Biochemist: An aspartate sits on a helix in the middle of this site, flanked by arginines. The target is an anti-anti-sigma factor from Kineosporiaceae, possibly just one domain, and the binder is a nanobody, with both chains numbered sequentially.

The target sequence is MRLEALPERRNGVRVLRAHGELDVTAAPAVLPGVPDLVADAAAVVLDLSALSFFDSAGVRLVDQLSRECTRSRAPFRVVAPPRTPSRRVLELVGLDALADDDLPAALRAVGGAVGSGGAGGA

The starting nanobody is QVQLVESGGGLVQAGGSLRLSCAASRRNFDDYIMAWFRQAPGKEREFVAKILWSGAITTYGDSVKGRFTISRDNAEYLVYLQMDSLKPEDTAVYYCAAIDLPQIGGIPTLEYYWGQGTQVTVSS

Backbone model:
Amino acid sequence: MRLEALPERRNGVRVLRAHGELDVTAAPAVLPGVPDLVADAAAVVLDLSALSFFDSAGVRLVDQLSRECTRSRAPFRVVAPPRTPSRRVLELVGLDALADDDLPAALRAVGGAVGSGGAGGA
Amino acid sequence: QVQLVESGGGLVQAGGSLRLSCAASRRNFDDYIMAWFRQAPGKEREFVAKILWSGAITTYGDSVKGRFTISRDNAEYLVYLQMDSLKPEDTAVYYCAAIDLPQIGGIPTLEYYWGQGTQVTVSS
């Protein structure tokens, strides 16, 4: 299992894409790095759409990312398409409110939270 | 096996507040999602609140949202339910629950461990 940070977006939204299987054997390799993965992000999106397997270790990753984003006051959303393993587990534990169907939806959701503040300048 | 002991129940007037506590056995507390449920006389057990391992993610039943707050102290192995703006309809036995998410046959499944309950009575 691997987390890939997609190229930096100009609005400061960080997209982390998960690959492979996210299970109890992969979690020790990933969890210690979570603070660095979200450092200085204006918002974070965890994209689970490519996963073939998702269990309690995956939910722990979501929980830990949410904790770090709360500390940094960054909005946090998860991409978990309908009828995927990650969506089913998130629904089982009652976390479907964090889940968006696809990346564009998640980006709109955090983009609304980031807001615009621009008075036209030059 | 986790053991849970609730406390803090009692009689309170409508509009009042009460804080319930749940003490868990020290070993493996960090392995559990924690929750509160309640059961009023003649009714089925009802979900009240849930809190994930880190404390960052909480969910609430519709009937208590905005009035009740769940929290956990992982250092002291405690879970709390702060209940504000109490109503007679909140009268029930309140149960602390520990929730495990094992894989059974490759399928994630919820497993529940229950405390004995504490009575909350809200008088009008």

Structural biologist: That aspartate is the target's D63, between R60 and R67, and it faces the binder's CDR2. Nearby lie the target's hydrophobic V89, L92, V93 and L95, and a loop carrying F53 and D55 that meets CDR3. Every structure and effect here comes from a computed prediction of the interface, not from measurement.

Biochemist: What does S54R do in CDR2?

Structural biologist: The modelled interface deteriorates sharply. The binder's S54 hydrogen-bonds to target D63 through both backbone and side chain, and rests against R67. With arginine, the complex cannot be placed reliably. Its charge might seem to suit D63, but it is probably too long and too close to the positive R67.

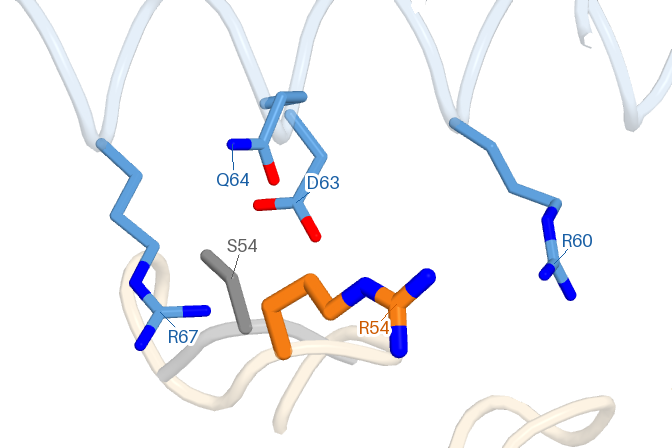
S54R beside target R60, D63, Q64 and R67, with the old side chain in gray, the new one in orange and target residues in blue. The close-ups each come from a single predicted structure, whose polar contacts are dashed; some don't hold up in repeat predictions, and the text doesn't count them.

Biochemist: And P108F, in CDR3?

Structural biologist: It is predicted to bind much worse. Proline lies against target D55 and V89; phenylalanine keeps those and adds S56. Elsewhere, binder I33 reaches target V93 while binder L52 leaves D63. These contacts hardly explain the drop, but proline's rigid ring may hold the loop in shape.

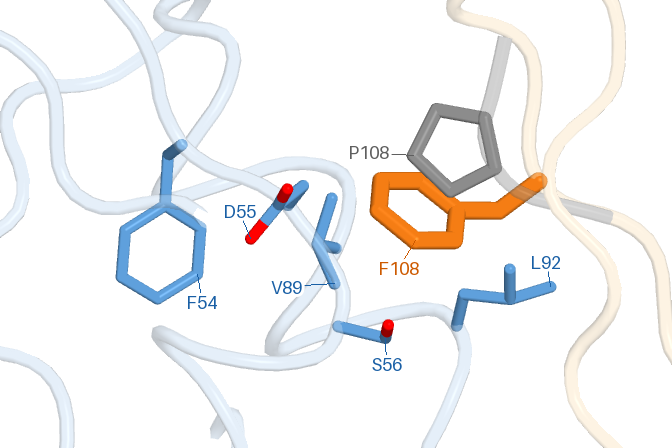
P108F with target F54, D55, S56, V89 and L92.

Biochemist: How do S54T, I57R and Q103Y fare together?

Structural biologist: They come out behind in the prediction. Binder T54 keeps the bonds to D63, R57 hydrogen-bonds to target S66, and Y103 trades a bond to D55 for one to the target's F54 backbone. Binder D30 loses its bond to R60, and L101 leaves V93. Arginine's charge beside target L95 and L98 could be costly, but no mutation is isolated.

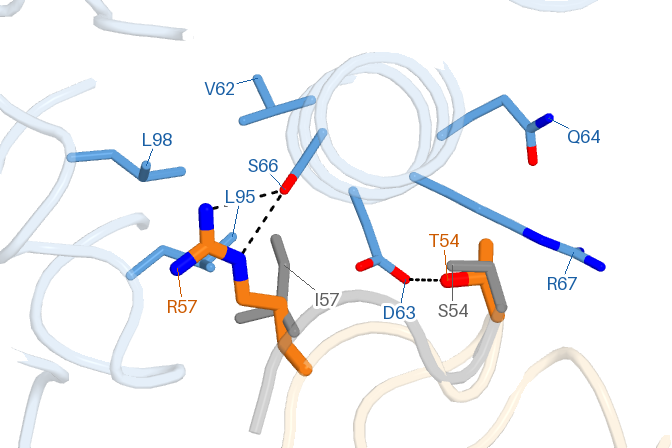
I57R and S54T near target D63, S66, R67, L95 and L98.

Biochemist: What about W53G, A56N and L101N?

Structural biologist: The predicted effect is strongly negative, and no trustworthy arrangement emerges. In the parent, binder W53 covers target V59, R60 and D63, A56 meets S66 and R67, and L101 meets S56 and V93. Removing so much nonpolar surface is a plausible cause, though the blame cannot be divided.

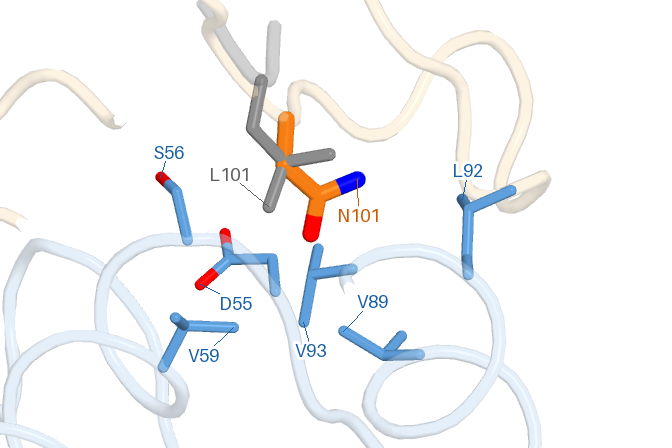
L101N among target S56, V59, V89, L92 and V93.

Biochemist: What does S54T do alone?

Structural biologist: The modelled interface improves, and this becomes the parent. Threonine preserves serine's hydrogen bonds to target D63 and its contact with R67, while fitting more closely against D63. The backbone of binder W53 also gains a bond to that aspartate. The added methyl probably fills a little space without displacing the hydroxyl.

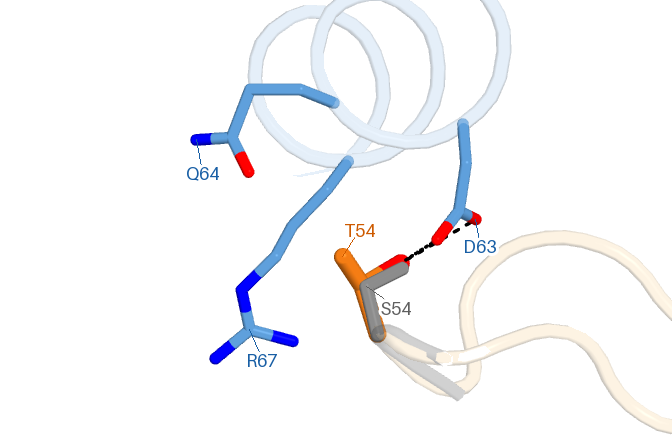
S54T with target D63, Q64 and R67.

Biochemist: And W53F next door?

Structural biologist: It is expected to reduce affinity. Phenylalanine still meets target V59, R60 and D63, but the backbone bond to D63 disappears, and binder I33 replaces L101 against V93. Tryptophan's broader ring likely covers this stretch of helix more fully.

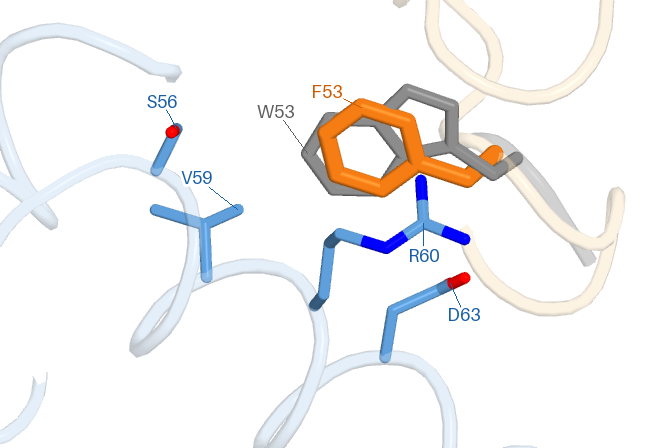
W53F with target S56, V59, R60 and D63.

Biochemist: What comes of combining D30N, L52A and A56I?

Structural biologist: That variant is predicted to bind worse. In CDR1, N30 makes a backbone bond to target R60, which D30 only grazes in this parent. Binder I56 trades target S66 for T70. Alanine at 52 scarcely reaches D63 and L95, where leucine sits snugly, and W53 loses its backbone bond. A gap at 52 is a reasonable suspect, but only one possibility.

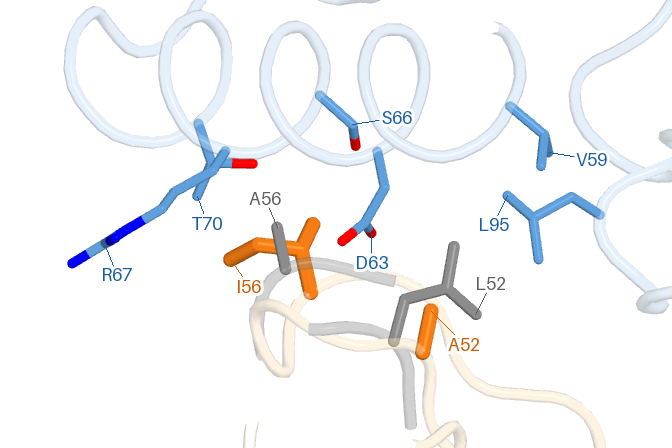
A56I and L52A near target D63, S66, R67, T70 and L95.

Biochemist: How about I57L, Q103R and I107T?

Structural biologist: The predicted effect is positive, so all three are carried forward. Binder L57 keeps target S66 and L95, gives up V62, and adds D63 and L98. R103 lies against target F53 and D55, as glutamine does, bringing positive charge near the aspartate. Neither residue at 107 makes a lasting contact. Leucine's shape may suit the hydrophobic patch, but the credit belongs to the set.

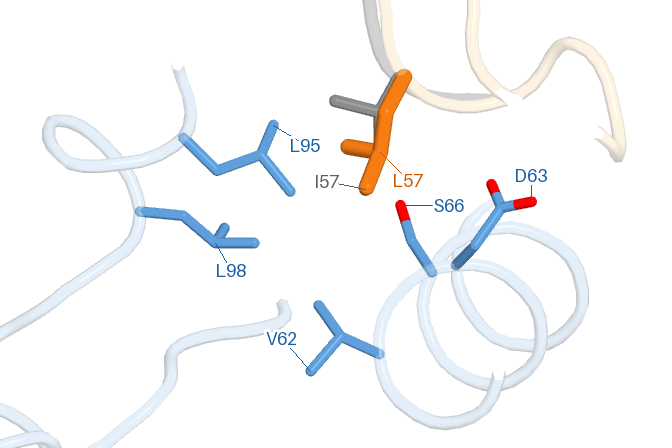
I57L with target V62, D63, S66, L95 and L98.

Biochemist: What happens with P108K?

Structural biologist: This one falls far behind in the prediction. Lysine holds none of proline's contacts with target D55 and V89, and binder R103 also comes away from F53 and D55. With both an aromatic and a charged replacement faring badly, proline's compact shape and backbone constraint look important.

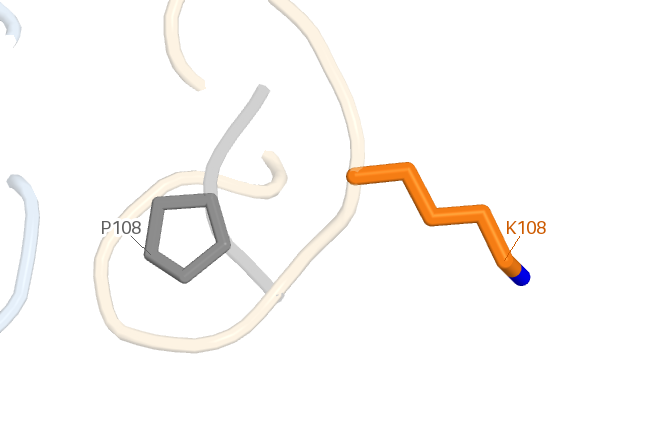
P108K with the old binder laid onto the new pose, where no target residue is close enough to be drawn.

Biochemist: And R103S?

Structural biologist: The modelled interface is essentially unchanged, and the parent keeps arginine. Serine loses target F53 and only brushes D55, so those contacts seem to contribute little. That argues against the arginine being the main source of the earlier gain.

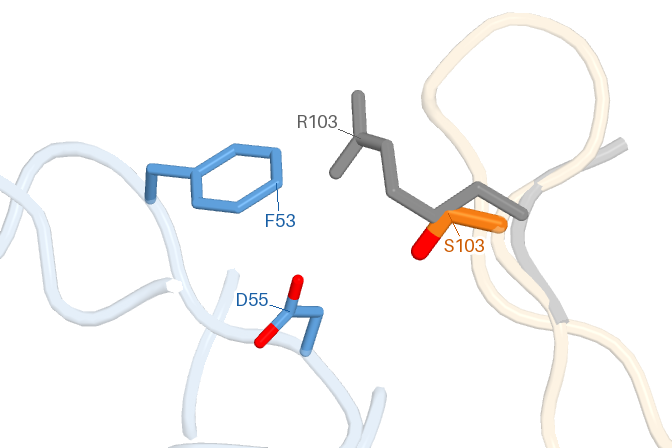
R103S with target F53 and D55.

Biochemist: What does L52F do?

Structural biologist: It is expected to enhance affinity, and it joins the parent. Leucine touches target D63 and L95, whereas phenylalanine contacts V59, V93 and L95. The larger ring thus exchanges a charged neighbour for hydrophobic ones, probably filling the space between them better.

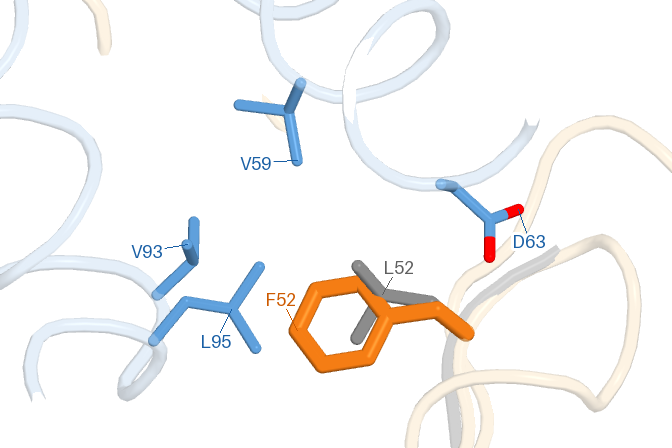
L52F with target V59, D63, V93 and L95.

Biochemist: How does L57H compare?

Structural biologist: The modelled interface deteriorates. Histidine hydrogen-bonds to target S66 and still meets L95 and L98, but loses leucine's contact with D63. The new bond apparently does not repay putting a polar ring against leucines.

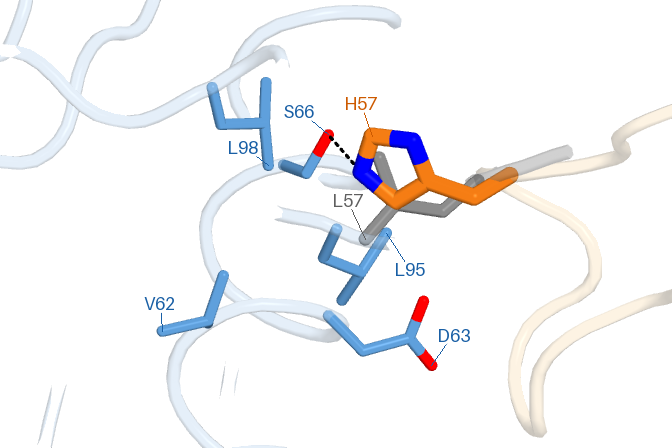
L57H with target V62, D63, S66, L95 and L98.

Biochemist: What if T54S restores the serine?

Structural biologist: The predicted effect is about neutral, and threonine stays. Serine retains the hydrogen bonds to target D63, though the closer fit and binder W53's backbone bond are lost. Threonine's earlier advantage therefore seems to depend on its surroundings; the common feature is a small side chain with a hydroxyl.

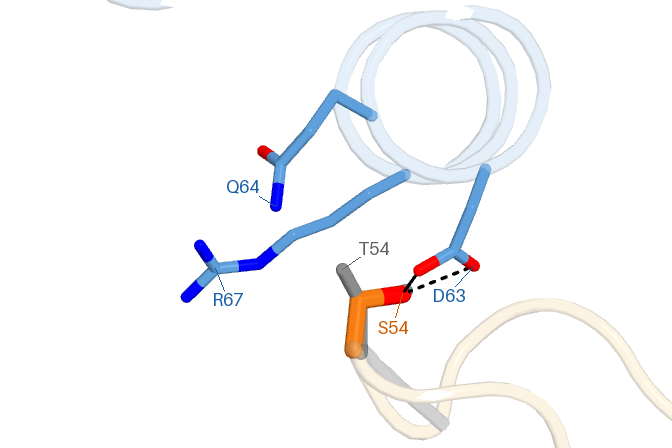
T54S with target D63, Q64 and R67.

Biochemist: And F52G, A56I and T59S together?

Structural biologist: They are predicted to bind far worse. Glycine gives up the ring's hold on target V59 and V93, leaving faint contact with D63 and L95. Binder I56 adds target T70, while S59, like threonine, only skims G94. Binder R103 also leaves F53 and D55. Emptying position 52 is the likeliest cause, although A56I appears in both variants that shrink it and cannot be cleared.

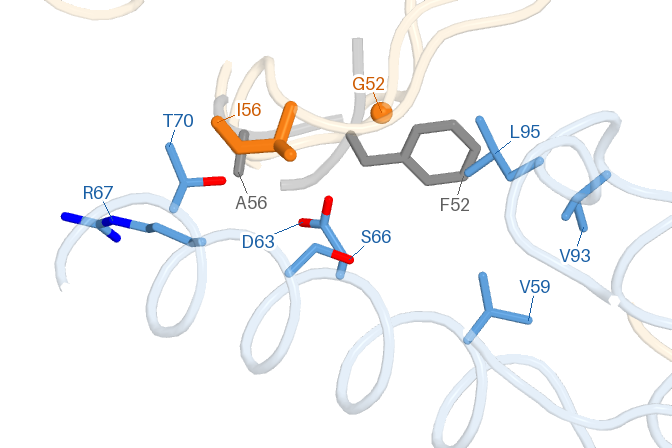
A56I and F52G near target V59, S66, R67, T70, V93 and L95.

Biochemist: What about L57F?

Structural biologist: It comes out behind in the prediction. Phenylalanine keeps all of leucine's partners and adds target V62, but binder W53 loses its backbone bond to D63. Serine at 54 loses that bond harmlessly, so the contacts offer no full explanation. A rigid ring may simply fit here less well than leucine.

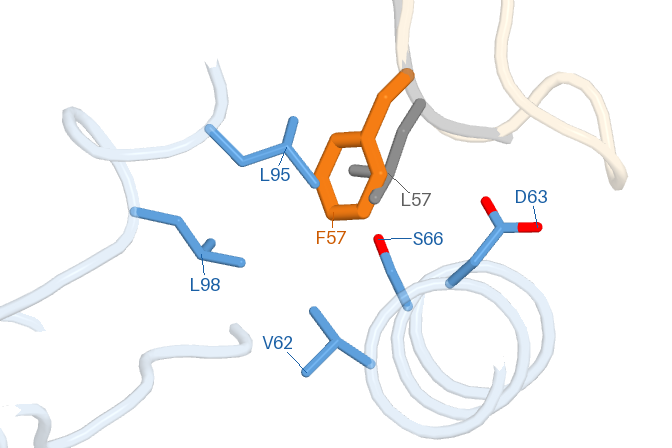
L57F with target V62, D63, S66, L95 and L98.

Biochemist: How do T54S, T59G and L110V fare?

Structural biologist: The combination is expected to reduce affinity. Binder S54 still bonds to target D63, G59 loses threonine's light touch on G94 and L95, and V110 still meets L92. Binder W53's backbone bond and R103's contact with D55 both go. Since T54S alone is neutral, suspicion falls on glycine's flexibility or valine's shorter reach.

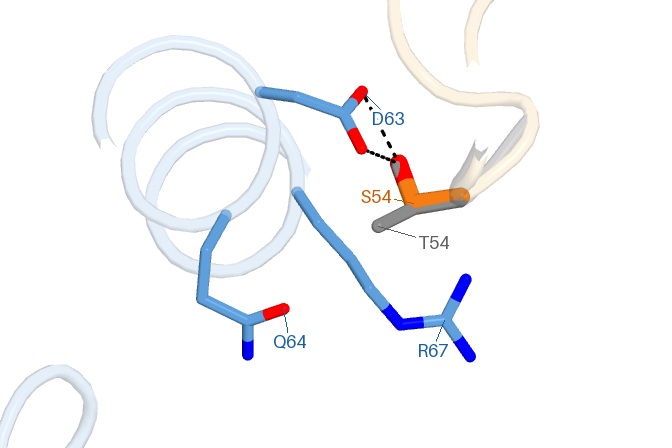
T54S, from the combined variant, with target D63, Q64 and R67.

Biochemist: Which design is best overall?

Structural biologist: The one carrying L52F, S54T, I57L, Q103R and I107T. It is predicted to bind far better than the start, with a confidently modelled interface.

Its sequence is QVQLVESGGGLVQAGGSLRLSCAASRRNFDDYIMAWFRQAPGKEREFVAKIFWTGALTTYGDSVKGRFTISRDNAEYLVYLQMDSLKPEDTAVYYCAAIDLPRIGGTPTLEYYWGQGTQVTVSS

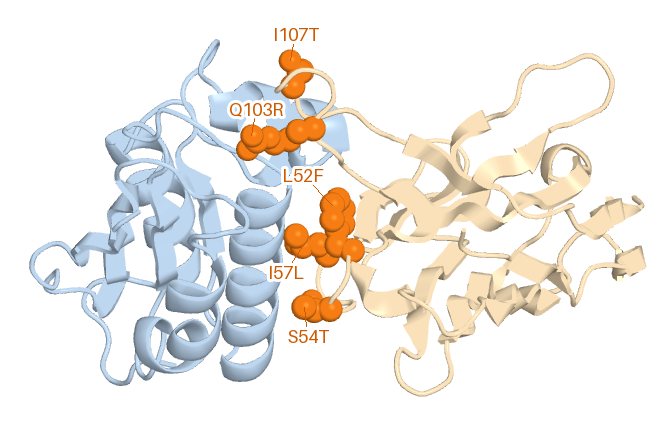
The whole final complex, with the target in pale blue, the binder in pale orange and side chains that differ from the start as orange spheres.

Biochemist: So what does this target want from a binder?

Structural biologist: The predictions favor a CDR2 that hydrogen-bonds to target D63 and covers the hydrophobic surface beside it. That means threonine or serine at binder position 54, tryptophan at 53 over V59 and R60, phenylalanine at 52 against V59, V93 and L95, and leucine at 57 against L95 and L98. In CDR3 they favor proline at 108, while 103 is tolerant, even though arginine forms a salt bridge with D55 in the final model.

The binder's D31 salt bridge to R60, its K50 bond to the V93 backbone, and its leucines at 101 and 110 complete the interface, though none is varied alone. The predictions disfavor arginine at 54, histidine or phenylalanine at 57, phenylalanine or lysine at 108, and combinations that strip bulk from 52 or 53.